# Mutations in a minibinder against a DUF4259 protein

The target, a DUF4259 domain-containing protein from Streptosporangiales, poses a mixed chemical problem. Its site combines carboxylate-rich helices, which are costly to strip of water, with loops bearing nonpolar side chains and polar backbone groups.

Target sequence, possibly one domain of the protein: MTRTQVDGRSVMGTWGPGPFQSDYAADFVDEVDAASLEAQVELVSSTLHEMARSTGRIPDGAEGVAAAALVAGQCPGGESYATDEGAPKRPLPSFPTELRAVAAAAMTRALDRDSGMGDGWVEAGEAAAWRAEVERIRTLLLQADGAKPHR

Starting 65-residue minibinder: SEEREIERLKKRIRRYWKLLGYGNEEKLDEFIENMSIEELEEFAEELFEEGRKNPKYRRYFRALQ

Computed backbone of the complex, before any changes:
Amino acid sequence: MTRTQVDGRSVMGTWGPGPFQSDYAADFVDEVDAASLEAQVELVSSTLHEMARSTGRIPDGAEGVAAAALVAGQCPGGESYATDEGAPKRPLPSFPTELRAVAAAAMTRALDRDSGMGDGWVEAGEAAAWRAEVERIRTLLLQADGAKPHR
Amino acid sequence: SEEREIERLKKRIRRYWKLLGYGNEEKLDEFIENMSIEELEEFAEELFEEGRKNPKYRRYFRALQ
């Protein structure tokens, strides 16, 4: 997967704070749409597992947020993620329920300041909206998994 | 594949074009129709840099590091 670079830095077109509103998310969604049913599950699963166990900066983390949104799209309250304008156009198989916890852990990593994913937003309001969206996805995943937030 | 990479880059260019507020999408499609991967990458970089330089559009064209 080729990344555009300007001045030796990785760059990403971003048209909103939502899970499907970036180049990396759109490329991920196109890859999902192109895959067989079995490969779709493997792609989403491997993306989420890799993100969840990562440390430090996550430069391609927008793929993981998109993947988590797809899992959340199969959870109560998250159905709009399955039909969002930027979501995959083909129907997706049911994901293993074990992926809900992995996706929530990936979202926890995204929210961690050392991930770098909250940096680089030009507008503070967009950074806040992005954080709220990731938190919403994480909450939907945890609720569907039956886990309760620690008080 | 090379064909998938070409279509991915063309989709990216079309998004940047739209974000920059340009019209004439048919002319854009004609312009990029036969570009190589290298030409598409270069054009995408040019559009990205244009967006970065213009305060009106800069919020859409993020540096990741």

All structures here come from a model, and effects on binding are computed from them rather than measured. Each design is made from, and compared with, the best design so far. Mutations are always in the binder, and target residues are labelled as such.

## Tyr60→Leu

Loop residue Tyr60 rests against target Thr14 and Trp15 and pairs its backbone with that of the threonine. The mutation is predicted to be very harmful and is dropped. The model finds no reliable bound arrangement, suggesting that the ring helps seat this loop in the starting design.

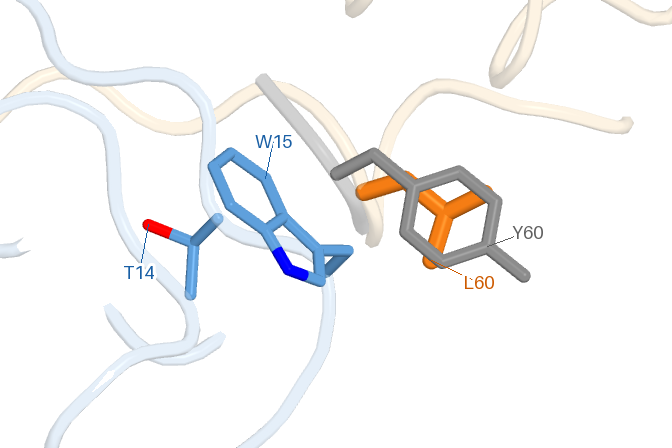
Tyr60→Leu overlaid on the earlier pose near target Thr14 and Trp15, with the old side chain gray, the new one orange and target residues blue. Here and below, any dashes link polar atoms that lie close in one sampled model; the text follows the consensus of the predictions, so the two can differ.

## Gln65→Pro

The C-terminal Gln65 only grazes target Arg57 and Pro59. This design is a better predicted binder, and the mutation is kept. Pro65 hydrogen-bonds through its backbone to target Arg57 and lies against target Asp119, while binder Arg4 reaches target Ala34. Proline's ring may restrain the tail in a useful shape.

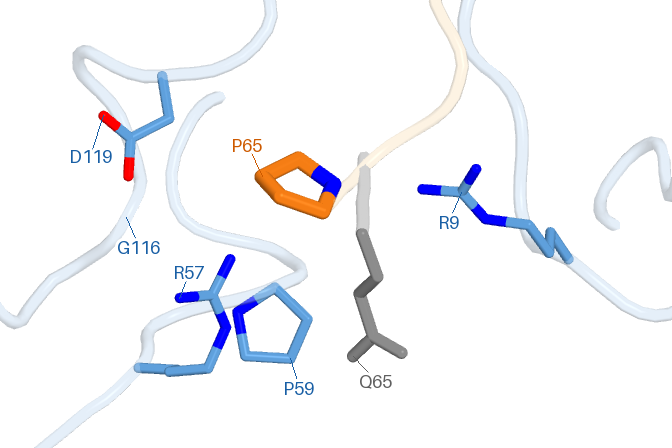
Gln65→Pro with target Arg57, Pro59 and Asp119.

## Pro65→His

Histidine replaces the proline that contacts target Arg57 and Asp119. The result is a poorer predicted binder, so proline stays. His65 makes no lasting contact, consistent with a looser tail.

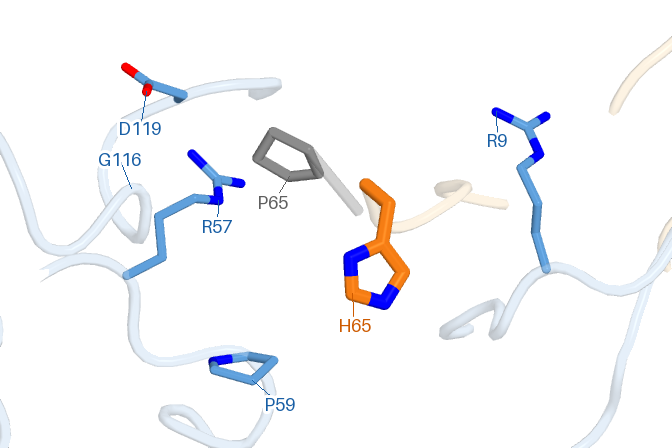
Pro65→His with target Arg57, Pro59 and Asp119.

## Glu5→Pro and Leu64→Met

Glu5 in helix 1 hydrogen-bonds to target Thr2. In the tail, Leu64 touches target Ser10, Met12 and Tyr24, pairing backbones with the serine. Together the mutations are predicted to be very harmful, and neither is kept. Pro5 has no stable contact, and Met64 loses target Tyr24. Proline may disturb the helix, or flexible methionine may fit less well; their effects cannot be separated.

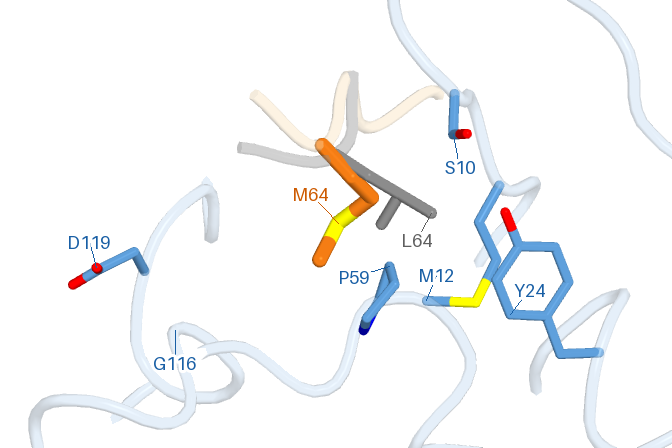
Leu64→Met with target Ser10, Met12 and Tyr24.

## Glu45→Trp and Arg59→Trp

Glu45 in helix 3 brushes target Thr4 and Gln5, and loop residue Arg59 leans on target Val122. The design is a much poorer predicted binder and is discarded. The binder shifts, with Trp45 against target Met1 and Val11 and Trp59 against target Trp15, while binder Phe48 loses target Met12. The added bulk may force a less favorable overall fit.

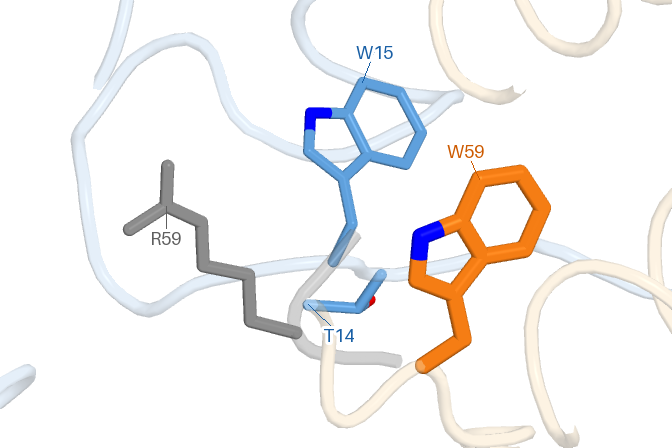
Arg59→Trp near target Thr14 and Trp15, with the old binder overlaid on the new pose.

## Tyr16→Arg and Leu64→Ala

Tyr16 in helix 1 touches target Gly13 and hydrogen-bonds to target Asp23, while Leu64 meets target Ser10, Met12 and Tyr24. This pair is predicted to be helpful and is carried forward.

The binder repositions. Arg16 forms a salt bridge with target Asp23 and a hydrogen bond to the backbone of target Val11. Ala64 still touches target Tyr24, but its backbone partner changes from target Ser10 to Met12. A positive charge plausibly suits the acidic helix, and a smaller side chain may let the tail slide, but neither mutation is tested alone.

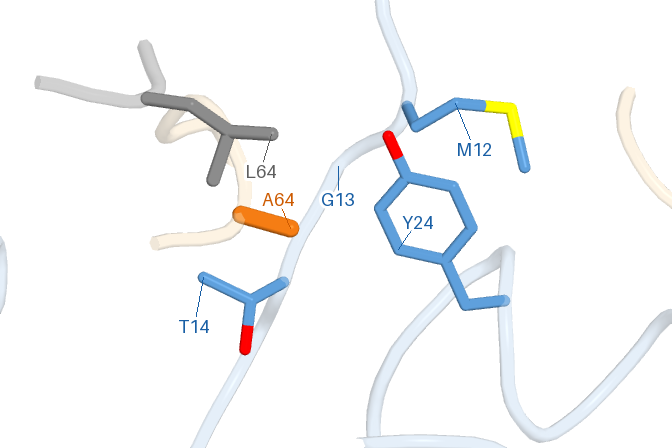
Leu64→Ala near target Met12 and Tyr24, with the old binder overlaid on the new pose.

## Leu19→His and Arg59→Lys

Leu19 in helix 1 sits against target Trp15, and Arg59 now only skims target Thr14. The mutations are predicted to be harmless but bring no gain, so they are not kept. His19 preserves the tryptophan contact and Lys59 remains peripheral, which may explain the tolerance.

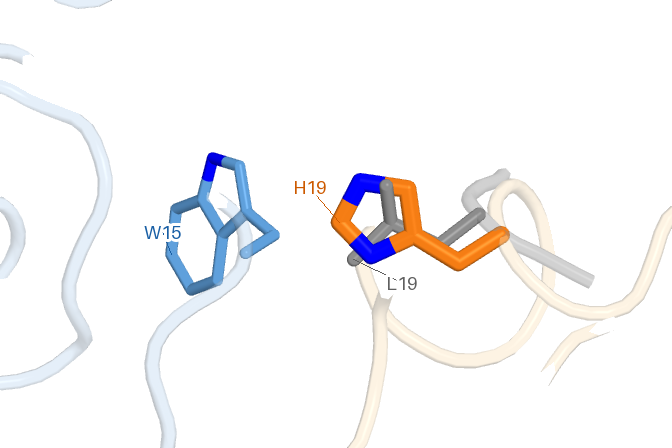
Leu19→His with target Trp15.

## Asn24→Gly

Asn24, in the loop after helix 1, has no persistent contact with the target. Predicted binding is essentially unchanged, and asparagine stays. Glycine is equally uninvolved, so its flexibility seems to matter little here.

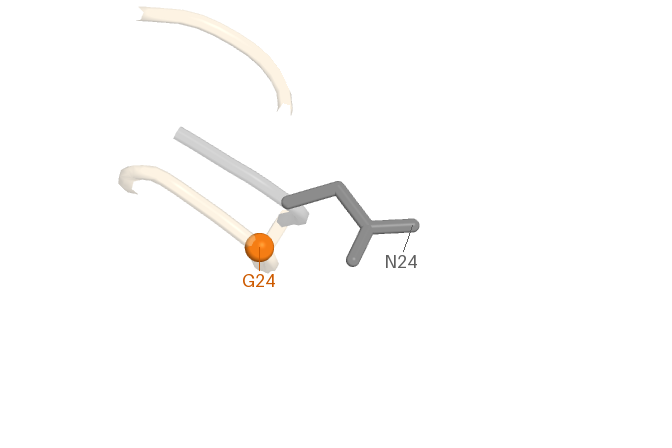
Asn24→Gly, with no target residue close enough to draw.

## Arg8→Lys and Tyr60→Leu

Arg8 in helix 1 lies against target Asp27. Tyr60 now contacts target Trp15 without its original backbone bond. The design is a better predicted binder and becomes the best design so far.

Lys8 and Leu60 keep the same partners, so the contacts do not explain the gain or assign it to either mutation. Tyr60→Leu alone is predicted to be very harmful in the starting design; the tail's new alignment may have made the ring dispensable.

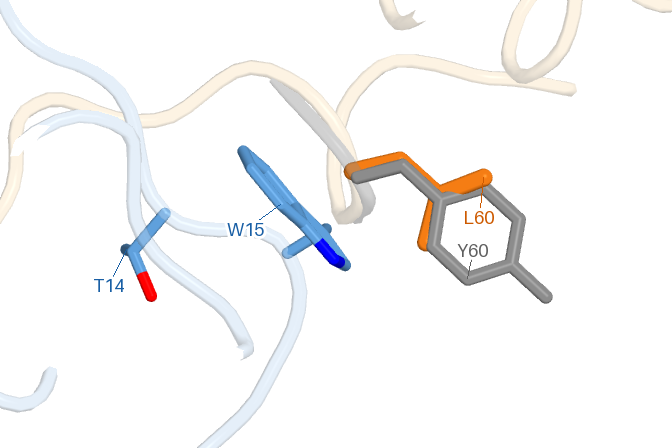
Tyr60→Leu with target Thr14 and Trp15.

## Arg14→Glu and Ala63→Pro

Arg14 in helix 1 has no stable target partner, and Ala63 in the tail lightly touches target Val11 through Thr14. The pair is predicted to be neutral and is set aside. Both positions remain marginal, probably explaining the small effect, although binder Arg15 gains a salt bridge with target Asp30.

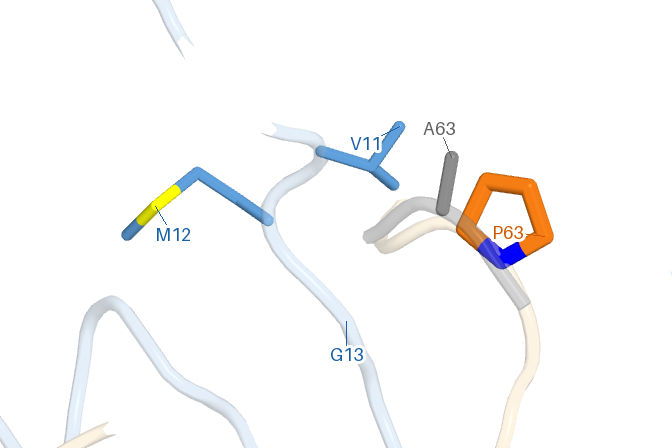
Ala63→Pro with target Val11, Met12 and Gly13.

## Leu19→His and Ala63→Pro

Leu19 contacts target Trp15, while Ala63 skirts the same target loop. This design is neither a better nor a poorer predicted binder and is not kept. His19 holds the tryptophan contact, Pro63 stays marginal, and binder Ala64 adds target Gly13. Histidine's flat ring can apparently stand in for leucine.

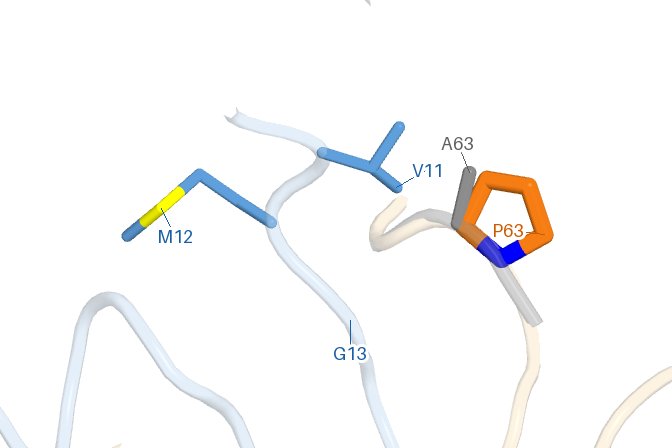
Ala63→Pro beside target Val11, Met12 and Gly13.

## Glu25→Ile

Glu25 in helix 2 makes no sustained target contact. The mutation is predicted to be harmless, without benefit, and is left out. Ile25 also finds no partner. Binder Lys18 loses its salt bridge with target Glu85, suggesting that this bridge contributes little.

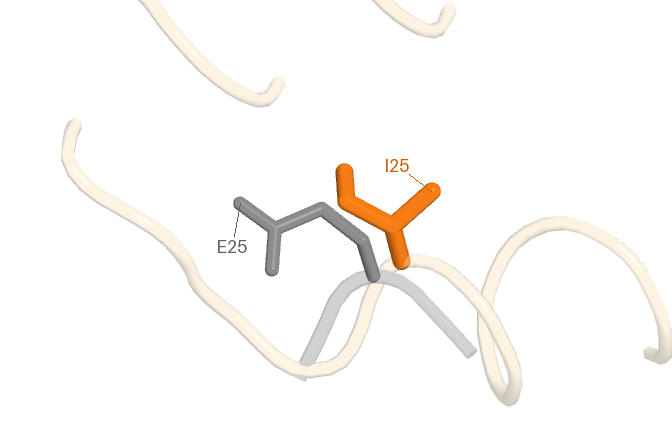
Glu25→Ile, with no target residue near enough to show.

## Glu45→Val and Arg58→Ala

Glu45 hydrogen-bonds to the backbone of target Val11, whereas loop residue Arg58 has no regular partner. The design is a comparable predicted binder and is not adopted. Val45 nestles against target Val11, and Ala58 stays disengaged. Nonpolar contact may offset the lost hydrogen bond.

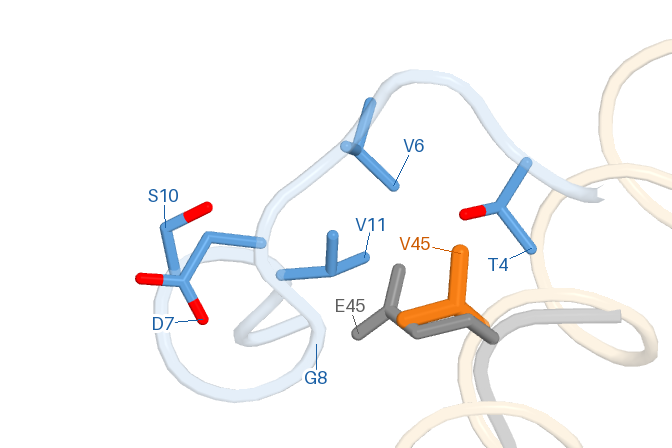
Glu45→Val with target Val6, Ser10 and Val11.

## Glu41→Gln and Phe48→Ser

In helix 3, Glu41 has no consistent target contact, while Phe48 presses against target Val11. These mutations are predicted to be very harmful and are rejected. No dependable bound structure emerges. Loss of the large nonpolar ring is the likelier cause, though it is not isolated.

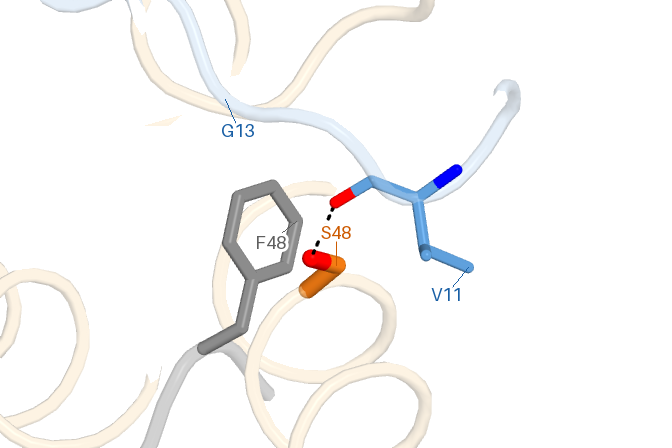
Phe48→Ser overlaid on the earlier pose near target Val11 and Gly13.

## Lys11→Glu and Glu41→Arg

Lys11 in helix 1 forms a salt bridge with target Asp30, and Glu41 lacks a target partner. The charge reversals are predicted to be neutral and are not retained. Glu11 sits near the like charge of target Asp30 but pairs with target Lys89, while binder Arg15 takes over the aspartate. These new bridges may compensate. Arg41 remains uninvolved.

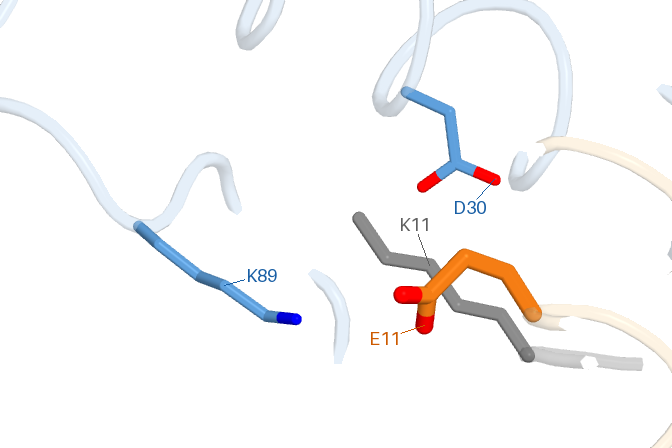
Lys11→Glu with target Asp30 and Lys89.

## Ala64→Leu and Pro65→Gln

Ala64 pairs backbones with target Met12 and touches target Tyr24; Pro65 now rests on target Thr14, Gly120 and Trp121. Restoring both starting residues gives a poorer predicted binder, which is dropped. Leu64 adds contact with target Gly13 and Thr14, but Gln65 only grazes target Tyr24 and Pro59, and binder Arg62 loses its packing against target Thr14 and Glu123. The tail probably sits less securely.

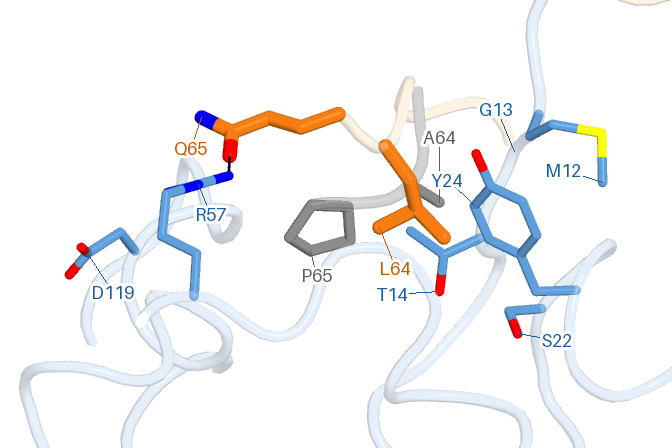
Ala64→Leu and Pro65→Gln with target Met12, Gly13, Thr14 and Tyr24.

## Lys8→Ile and Pro65→Leu

Lys8 contacts target Asp27, and Pro65 meets target Thr14, Gly120 and Trp121. The combination is predicted to be very harmful and is discarded. Ile8 scarcely reaches the aspartate, Leu65 retains only the glycine, and binder Arg62 again loses packing against target Thr14 and Glu123. Lost charge, lost tail rigidity or both may be responsible.

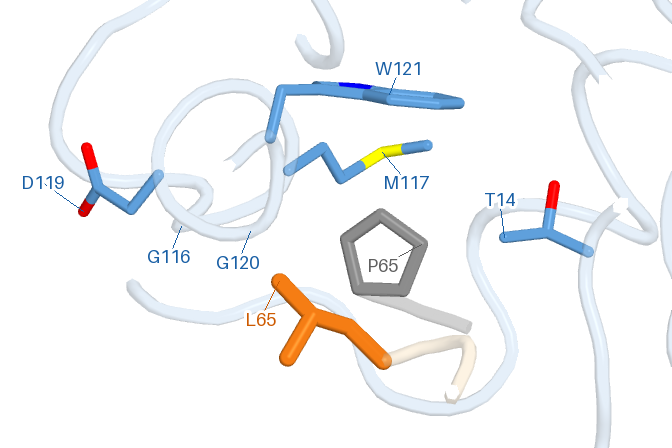
Pro65→Leu with target Thr14, Gly120 and Trp121.

## The final design and what the predictions favor

The best design overall carries Arg8→Lys, Tyr16→Arg, Tyr60→Leu, Leu64→Ala and Gln65→Pro. It is a far better predicted binder than the start, with a confidently modelled interface.

Final sequence: SEEREIEKLKKRIRRRWKLLGYGNEEKLDEFIENMSIEELEEFAEELFEEGRKNPKYRRLFRAAP

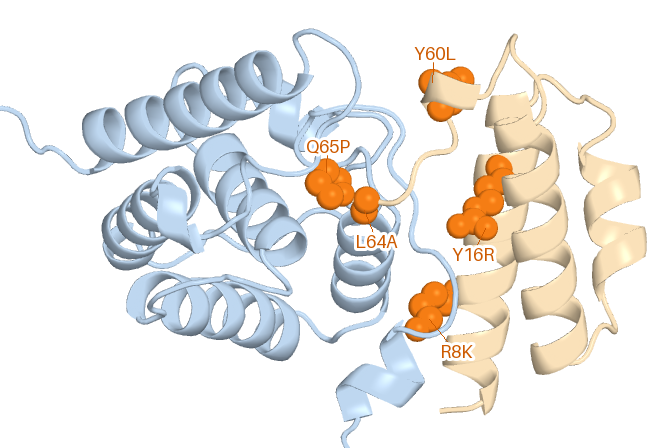
The final complex, with the target pale blue, the binder pale orange and side chains that differ from the start as orange spheres.

The predictions favor long, positive side chains on binder helix 1, facing the target's acidic helix. Arg15 and Arg16 pair with target Asp23, while Arg12 and Lys8 meet target Asp27. The bridges from binder Lys11 and Lys18 appear more expendable. Nonpolar contacts complement these charges: binder Phe48 covers target Val11, and binder Leu19 and Leu60 meet target Trp15, with histidine tolerated at position 19.

In the binder's tail, the favored arrangement pairs the backbones of Arg62 and a small Ala64 with target Thr14 and Met12, respectively, and Arg62 also bridges to target Glu126. Rigid proline at binder position 65 has the most direct support. The predictions argue against replacing that proline and, less certainly because the mutations come in pairs, against a small polar residue at binder position 48, isoleucine at 8, proline at 5 with methionine at 64, or tryptophans at 45 and 59.